# Reading the interface between a minibinder and a spider glutathione transferase

The target is a glutathione transferase, or possibly one domain of it, from the orb-weaver family Araneidae.

Target sequence: MPKPLLGYWGIRGIAEPIRYLLHYKKIDFDEKRYIHGTEEWWNVKPTLGLDFPNLPYFIDGDITLTQSIAIMRYLGNKYGLEGKNEPQKLRVFMAEQQSVDFRAKFRAFAMVDGSESGKEEFFKGVQPMFKQWEKFLGDRKHLAGDDITYVDFMFYENLDFYRLLHATILDEYPILKAFHIRIRKLPELQEYLNSPKFRKWPIISPFAKFGGKGQEPKHA

Starting minibinder, 64 residues: MLSRKRLLQMFDDFLGNFDPGFARYAKRYVKKHYPDPDYKYSMDEAEKIFREIFRSYLKWKARQ

Structure prediction before any mutation:
Amino acid sequence: MPKPLLGYWGIRGIAEPIRYLLHYKKIDFDEKRYIHGTEEWWNVKPTLGLDFPNLPYFIDGDITLTQSIAIMRYLGNKYGLEGKNEPQKLRVFMAEQQSVDFRAKFRAFAMVDGSESGKEEFFKGVQPMFKQWEKFLGDRKHLAGDDITYVDFMFYENLDFYRLLHATILDEYPILKAFHIRIRKLPELQEYLNSPKFRKWPIISPFAKFGGKGQEPKHA
Amino acid sequence: MLSRKRLLQMFDDFLGNFDPGFARYAKRYVKKHYPDPDYKYSMDEAEKIFREIFRSYLKWKARQ
């Protein structure tokens, strides 16, 4: 069987949770990292046989997928990371969609502001979302309960983006801080996270005011 | 230098593919405010235009 192929930009973005999942399950896969604003992606895009051509794409034998969440759901089902029972699956469904909103709030700020002066107002505004996430996780190890699922990688990445923007944000939310550490320290991820394949930066598109260019923050 | 077509493709790559509302908004915005179909954009211009559109879009969306 040919190795699966993940195609994306050379950033973390919405594809990093896919990378976390694949490395967590020790899946041997190939990766194509495209450079934003170059002809390479635009030229190859119509040639890949994708039903809805986009990045990320995932090719697994005869299966071709786009949409990062569709890819996560596929892998979650394939590798047993989608919840064991209906209560867990319902938590997975909610966390998945809530993670989209959580990422969108970060992106809106990071794309146009990202300044130190803008951060204070921004973090005041997202405080209710952080409180809701802390209540939702509660005393559980993972978003669905005791078992890790694909949404834990999505949520970890979102929390890490917020932490990159505000070094001490998680200190205010000890349950979320513990979760972030728990995922970061997964034994299955250590080889990847400590390798040159893991690129801490950039985290989003090059036109962003924060996370698209320049130097990663010292606390990265 | 980017044509209008490539400019909009890049905006789709950056956000429009995640947000069809932004994709439609950006297309209308470019047609209205940058009407010359033969003008070519530098990357610096593309970046400025993207931020301009995105700010405008967030304001418009907040009022819907």
């Amino acid at each position: 069987m040919p190795k699966p192929l993940l195609g994306y930009w050379g950033i973390r973005g919405i594809a990093e949770p896919i990378r976390y999942l694949l490395h967590y399950k020790k899946i041997d896969f190939d990766e194509k990292r495209y450079i934003h604003g170059t002809e390479e992606w635009w030229n190859v895009k119509p040639t890949l046989g994708l039903d809805f051509p986009n990045l990320p794409y995932f090719i697994d034998g005869d299966i071709t997928l786009t949409q990062s969440i569709a890819i996560m759901r596929y892998l979650g089902n394939k590798y047993g990371l989608e919840g064991k029972n209906e209560p867990q699956k319902l938590r997975v469904f909610m966390a998945e969609q809530q993670s989209v909103d959580f990422r969108a709030k970060f992106r809106a700020f990071a794309m146009v502001d990202g300044s130190e002066s803008g951060k204070e107002e921004f973090f005041k505004g997202v405080q209710p979302m952080f409180k809701q996430w802390e209540k939702f996780l509660g005393d559980r190890k993972h978003l669905a309960g005791d078992d890790i699922t694909y949404v834990d990688f999505m949520f970890y990445e979102n929390l890490d983006f917020y932490r990159l923007l505000h070094a001490t944000i998680l200190d205010e939310y000890p349950i979320l801080k513990a979760f972030h550490i728990r995922i970061r320290k997964l034994p299955e991820l250590q080889e990847y996270l400590n390798s040159p394949k893991f690129r801490k930066w950039p985290i989003i598109s090059p036109f962003a005011k924060f996370g698209g260019k320049g130097q990663e923050p010292k606390h990265a | 230098m980017l044509s209008r077509k490539r400019l909009l493709q890049m905006f789709d790559d950056f956000l429009g593919n995640f947000d069809p509302g932004f994709a439609r908004y950006a297309k209308r915005y470019v047609k209205k405010h940058y009407p010359d179909p033969d003008y070519k954009y530098s990357m610096d211009e593309a970046e400025k235009i993207f931020r301009e559109i995105f700010r405008s879009y967030l304001k418009w969306k907040a009022r819907q």

The site on the target includes a helix bearing E39 and W42, a strand bearing W9, a helical patch at R107, M111 and V112, and a loop running from S205 through F207 to K213. The binder faces it mainly with helices 1 and 3.

Every structure and binding outcome here is computed, and none comes from an experiment. Each step makes one edit to the incumbent, the best design so far.

## Step 1: M10L

How does the M10L variant stack up against the incumbent on predicted binding?

Result: Roughly level. M10, in binder helix 1, rests against target W42 and F207, and leucine reaches both. Either nonpolar chain seems to suit these rings, and the starting design stays.

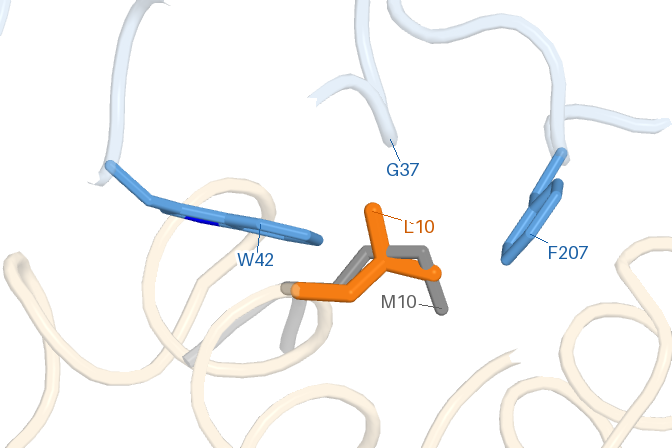
M10L near target W42 and F207, with the old side chain gray, the new one orange and target residues blue. In every panel, a dashed line is a polar contact in that particular model; the description keeps to bonds found in a majority of the models.

## Step 2: R51H

Is the R51H variant predicted to bind the target more tightly than the incumbent?

Result: Yes, more tightly. R51, in binder helix 3, hydrogen-bonds to the backbone of target F207 but brings its positive charge close to target K209. Histidine keeps the bond and the packing against K209. Being mostly neutral, it probably eases the repulsion. R51H is carried forward.

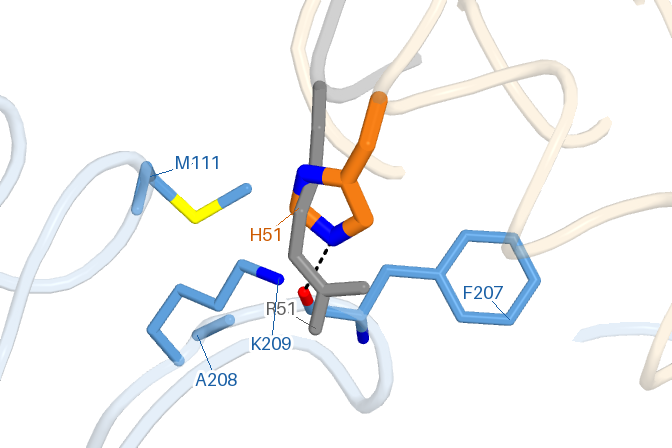
R51H beside target M111, F207 and K209.

## Step 3: E47M

Would the E47M variant be a stronger or a weaker candidate for binding?

Result: Far weaker, by prediction. E47, in binder helix 3, lies against target F207 and forms a salt bridge with target K213. Methionine touches both, and P206 too, but cannot pair with the lysine's charge. Extra packing appears to be a poor substitute, so E47 stays.

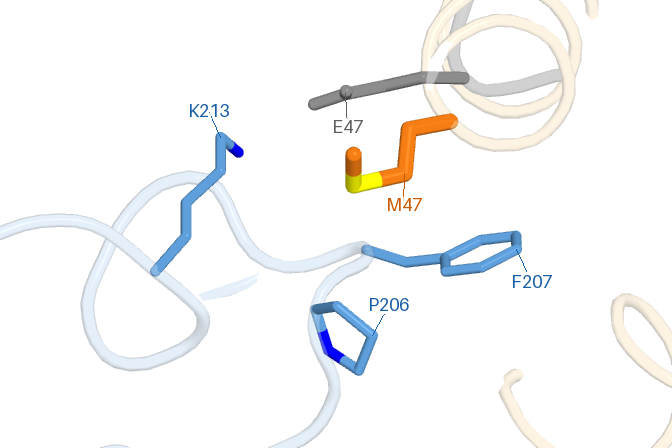
E47M with target P206, F207 and K213.

## Step 4: L2N

Would L2N make the binder better?

Result: Probably not; predicted binding is worse. L2, in the binder's opening loop, leans on target W42, whereas asparagine finds no lasting contact. A polar amide likely covers the tryptophan less well than a hydrocarbon does. The incumbent keeps L2.

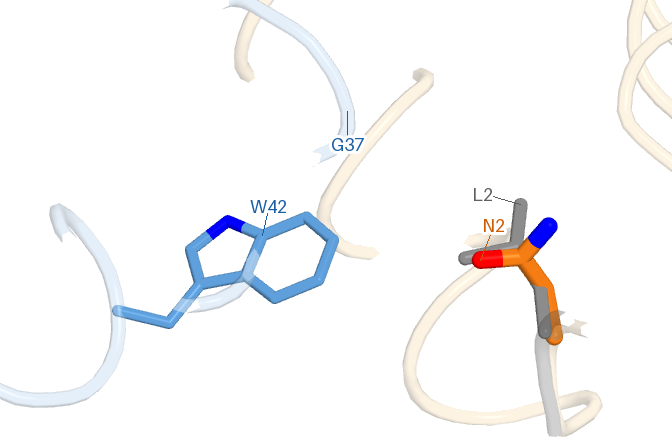
L2N near target G37 and W42.

## Step 5: D13I

Is the D13I variant expected to bind less or more avidly than the incumbent?

Result: About equally. D13, in binder helix 1, touches target W9 and hydrogen-bonds to target W42. Isoleucine loses that bond but packs against both rings, and its backbone bonds to target R107. Meanwhile binder L2 and M10 slip off W42. Gains and losses may cancel, and D13 stays.

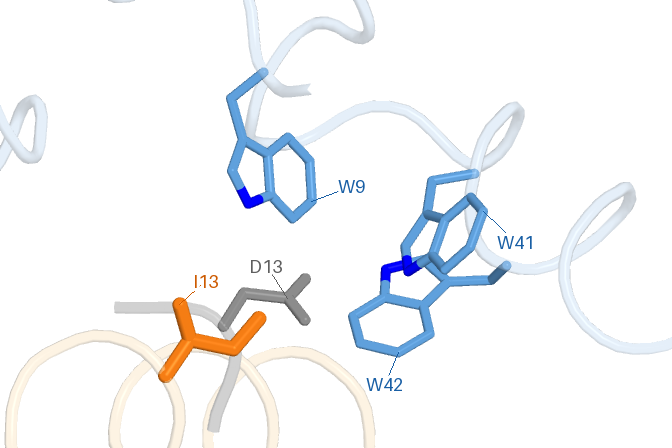
D13I among target W9, W41 and W42.

## Step 6: F50L

True or false: the F50L variant and the incumbent are predicted to bind about equally?

Result: False; the variant is modelled to bind far worse. F50, in binder helix 3, spans target M111 and F207, while leucine reaches only F207. Binder F14 also loses target P206, and binder A46 loses F207. The large ring probably holds this nonpolar cluster together, and new polar contacts from binder D13 and N17 do not compensate. F50 remains.

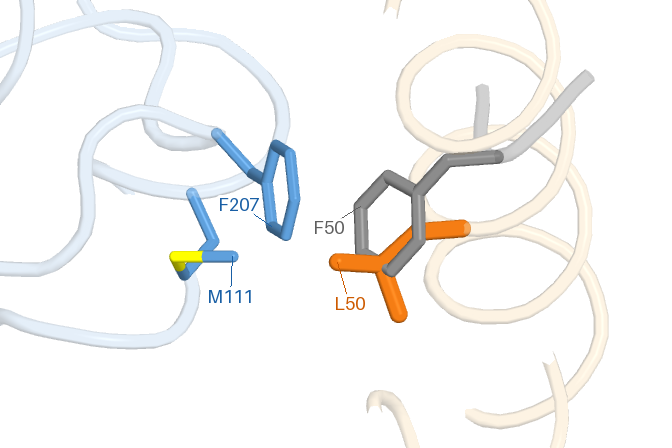
F50L with target M111 and F207.

## Step 7: H51S

Where does the H51S variant stand against the incumbent on computed binding?

Result: Behind it. Serine gives up histidine's hydrogen bond to the target F207 backbone and only grazes target K209. Avoiding positive charge is apparently not enough: this side chain also needs the length to reach the loop. H51 is retained.

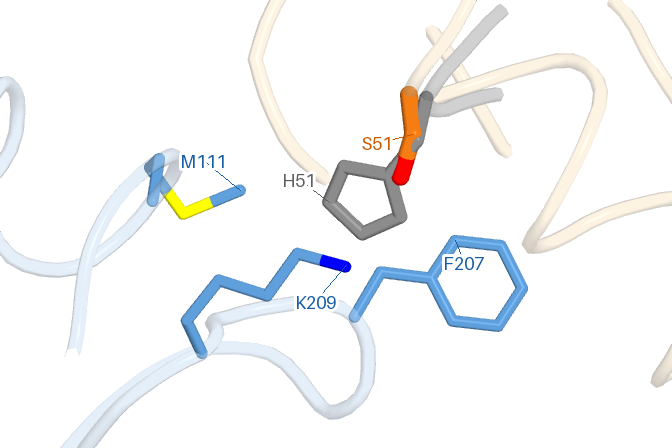
H51S beside target M111, F207 and K209.

## Step 8: E47Q

Does the E47Q variant bind more tightly than the incumbent in the model?

Result: No; predicted binding is weaker. Glutamine still lies against target F207, but a hydrogen bond replaces the salt bridge to target K213. Binder F54 also loses target M111. Since glutamine nearly matches glutamate's shape, the charge probably matters, and the remaining polar link may explain why it suffers less than methionine. E47 stays.

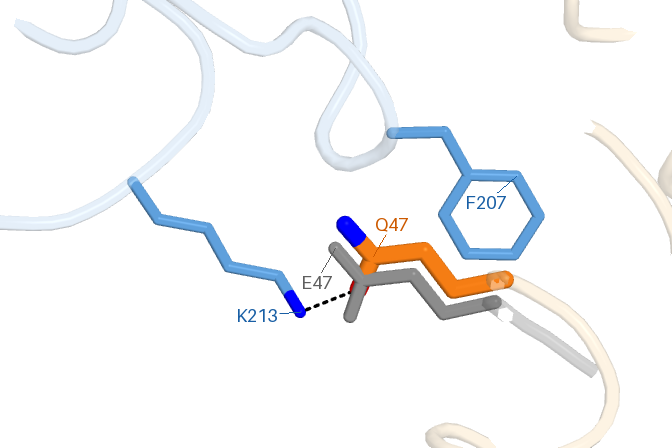
E47Q with target F207 and K213.

## Step 9: F54L

Would F54L give a stronger or a weaker candidate?

Result: Stronger, the prediction suggests. At this position in binder helix 3, both side chains sit against target M111 and V112. Elsewhere, the backbone of binder F14 gains a hydrogen bond to target S205. The smaller leucine may let the binder settle more comfortably, though its own contacts do not explain the gain. F54L joins R51H in the incumbent.

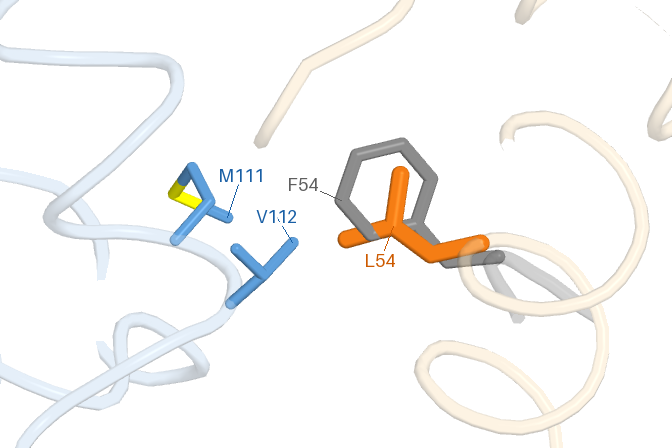
F54L next to target M111 and V112.

## Step 10: F14I

Would F14I improve the binder?

Result: Probably, yes; computed binding is better. F14, in binder helix 1, touches target H36, S205, P206 and F207. Isoleucine keeps the last three, losing H36 and the backbone bond to S205, while binder L54 loses target M111. In exchange, binder M10 reaches H36 and binder F11 reaches F207. A more compact side chain may let its neighbours close in. F14I is carried forward.

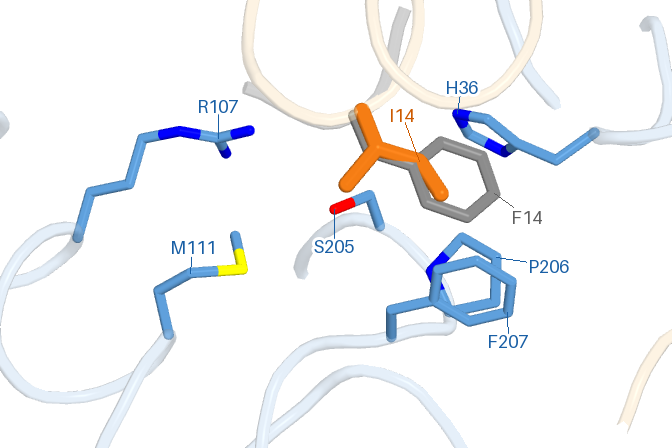
F14I with target H36, S205, P206 and F207.

## Step 11: M10L

On this updated incumbent, is M10L expected to make binding less or more avid?

Result: Neither; it is about equal. Leucine keeps methionine's contacts with target H36, W42 and F207. It loses target G37, which binder M43 picks up, and binder F18 parts from the target's I14. Again the two nonpolar chains seem interchangeable, and M10 stays.

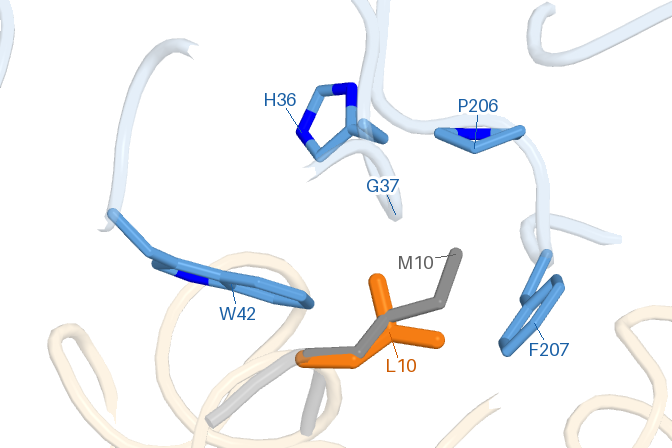
M10L among target H36, G37, W42 and F207.

## Step 12: D13E

Claim: the D13E variant and the incumbent have similar predicted binding. True or false?

Result: True. Glutamate preserves the contact with target W9 and the hydrogen bond to target W42. It also packs against W42, while binder M10 loses that contact and binder R6 loses a hydrogen bond to target N43. The longer acid seems to do much the same job, so D13 remains.

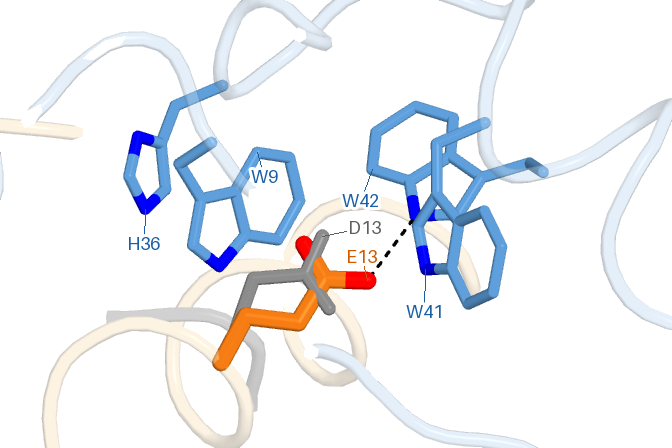
D13E near target W9, W41 and W42.

## Step 13: A62K

How does the A62K variant compare with the incumbent on modelled binding?

Result: Roughly level. Near the end of binder helix 3, neither alanine nor lysine makes a stable contact with the target, which probably explains why the added charge matters little. The edit is not kept.

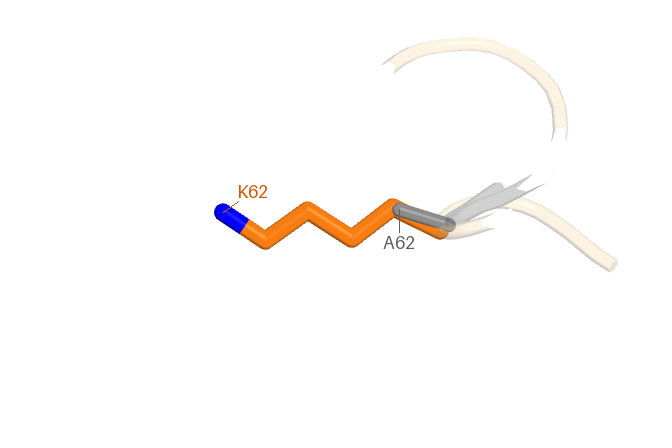
A62K, with no target residue close enough to be drawn.

## Step 14: Q9E

Is the Q9E variant predicted to hold the target more tightly than the incumbent?

Result: No, it is essentially unchanged. Q9, in binder helix 1, rests on target W42, and so does glutamate. The contact likely depends on their shared shape more than on charge. Q9 stays.

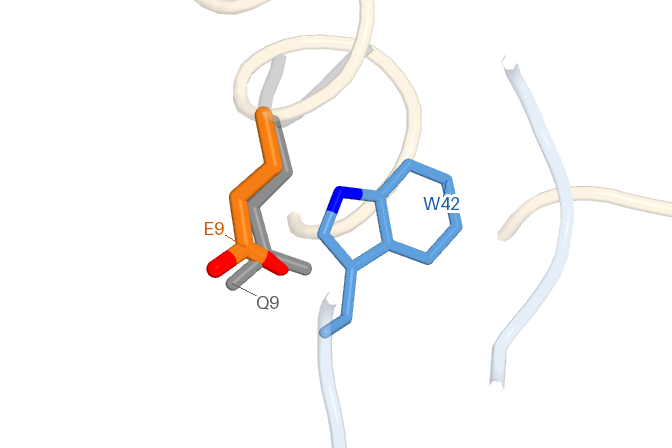
Q9E beside target W42.

## Step 15: D13H

Would the D13H variant be a stronger or a weaker candidate for binding?

Result: Much weaker, as modelled. Histidine packs against target W9 and hydrogen-bonds to it, but aspartate's bond to target W42 is gone, and binder L2 and M10 also leave W42. Isoleucine caused similar losses yet touched W42 itself. Histidine offers no such replacement, which may explain the difference. D13 is kept.

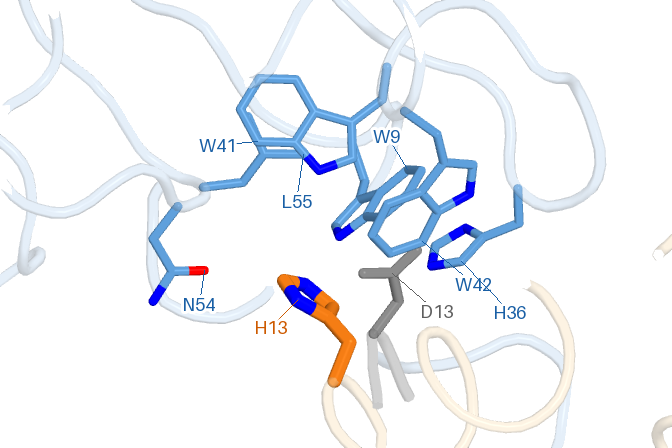
D13H among target W9, W41, W42 and N54.

## The overall best design

The best design carries R51H, F54L and F14I. It is predicted to bind far better than the start, with a confidently modelled interface.

Final sequence: MLSRKRLLQMFDDILGNFDPGFARYAKRYVKKHYPDPDYKYSMDEAEKIFHEILRSYLKWKARQ

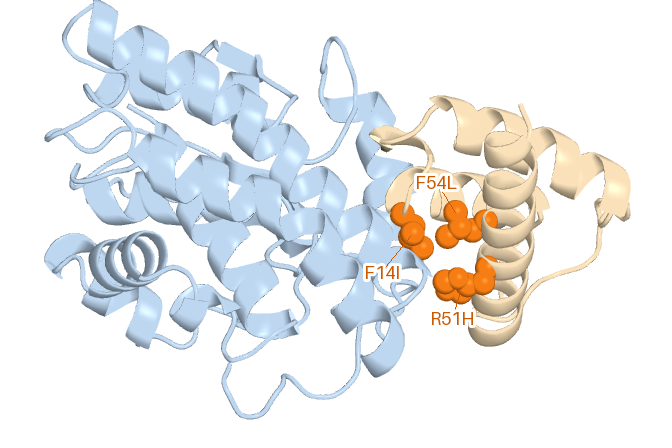
The final complex, with the target pale blue, the binder pale orange and side chains that differ from the start as orange spheres.

## What this target wants from a binder

The predictions favor a largely nonpolar surround for target F207, supplied by binder M10, F11, I14, M43, A46 and F50. Ring size is a local matter: position 50 prefers phenylalanine, which also reaches target M111, while positions 14 and 54 do better with isoleucine and leucine.

Facing the lysines of the target loop, they favor glutamate at binder position 47 to pair with K213. Position 51 does best with histidine, which reaches the F207 backbone without setting a full positive charge beside K209.

They also favor keeping target W42 engaged, with leucine at binder position 2 and a residue at 13 that bonds to the ring or packs against it. Binder positions 9, 10 and 62 tolerate the edits tried. The changes to avoid are neutralizing position 47, shrinking 50, shortening 51 to serine, and placing asparagine at 2 or histidine at 13.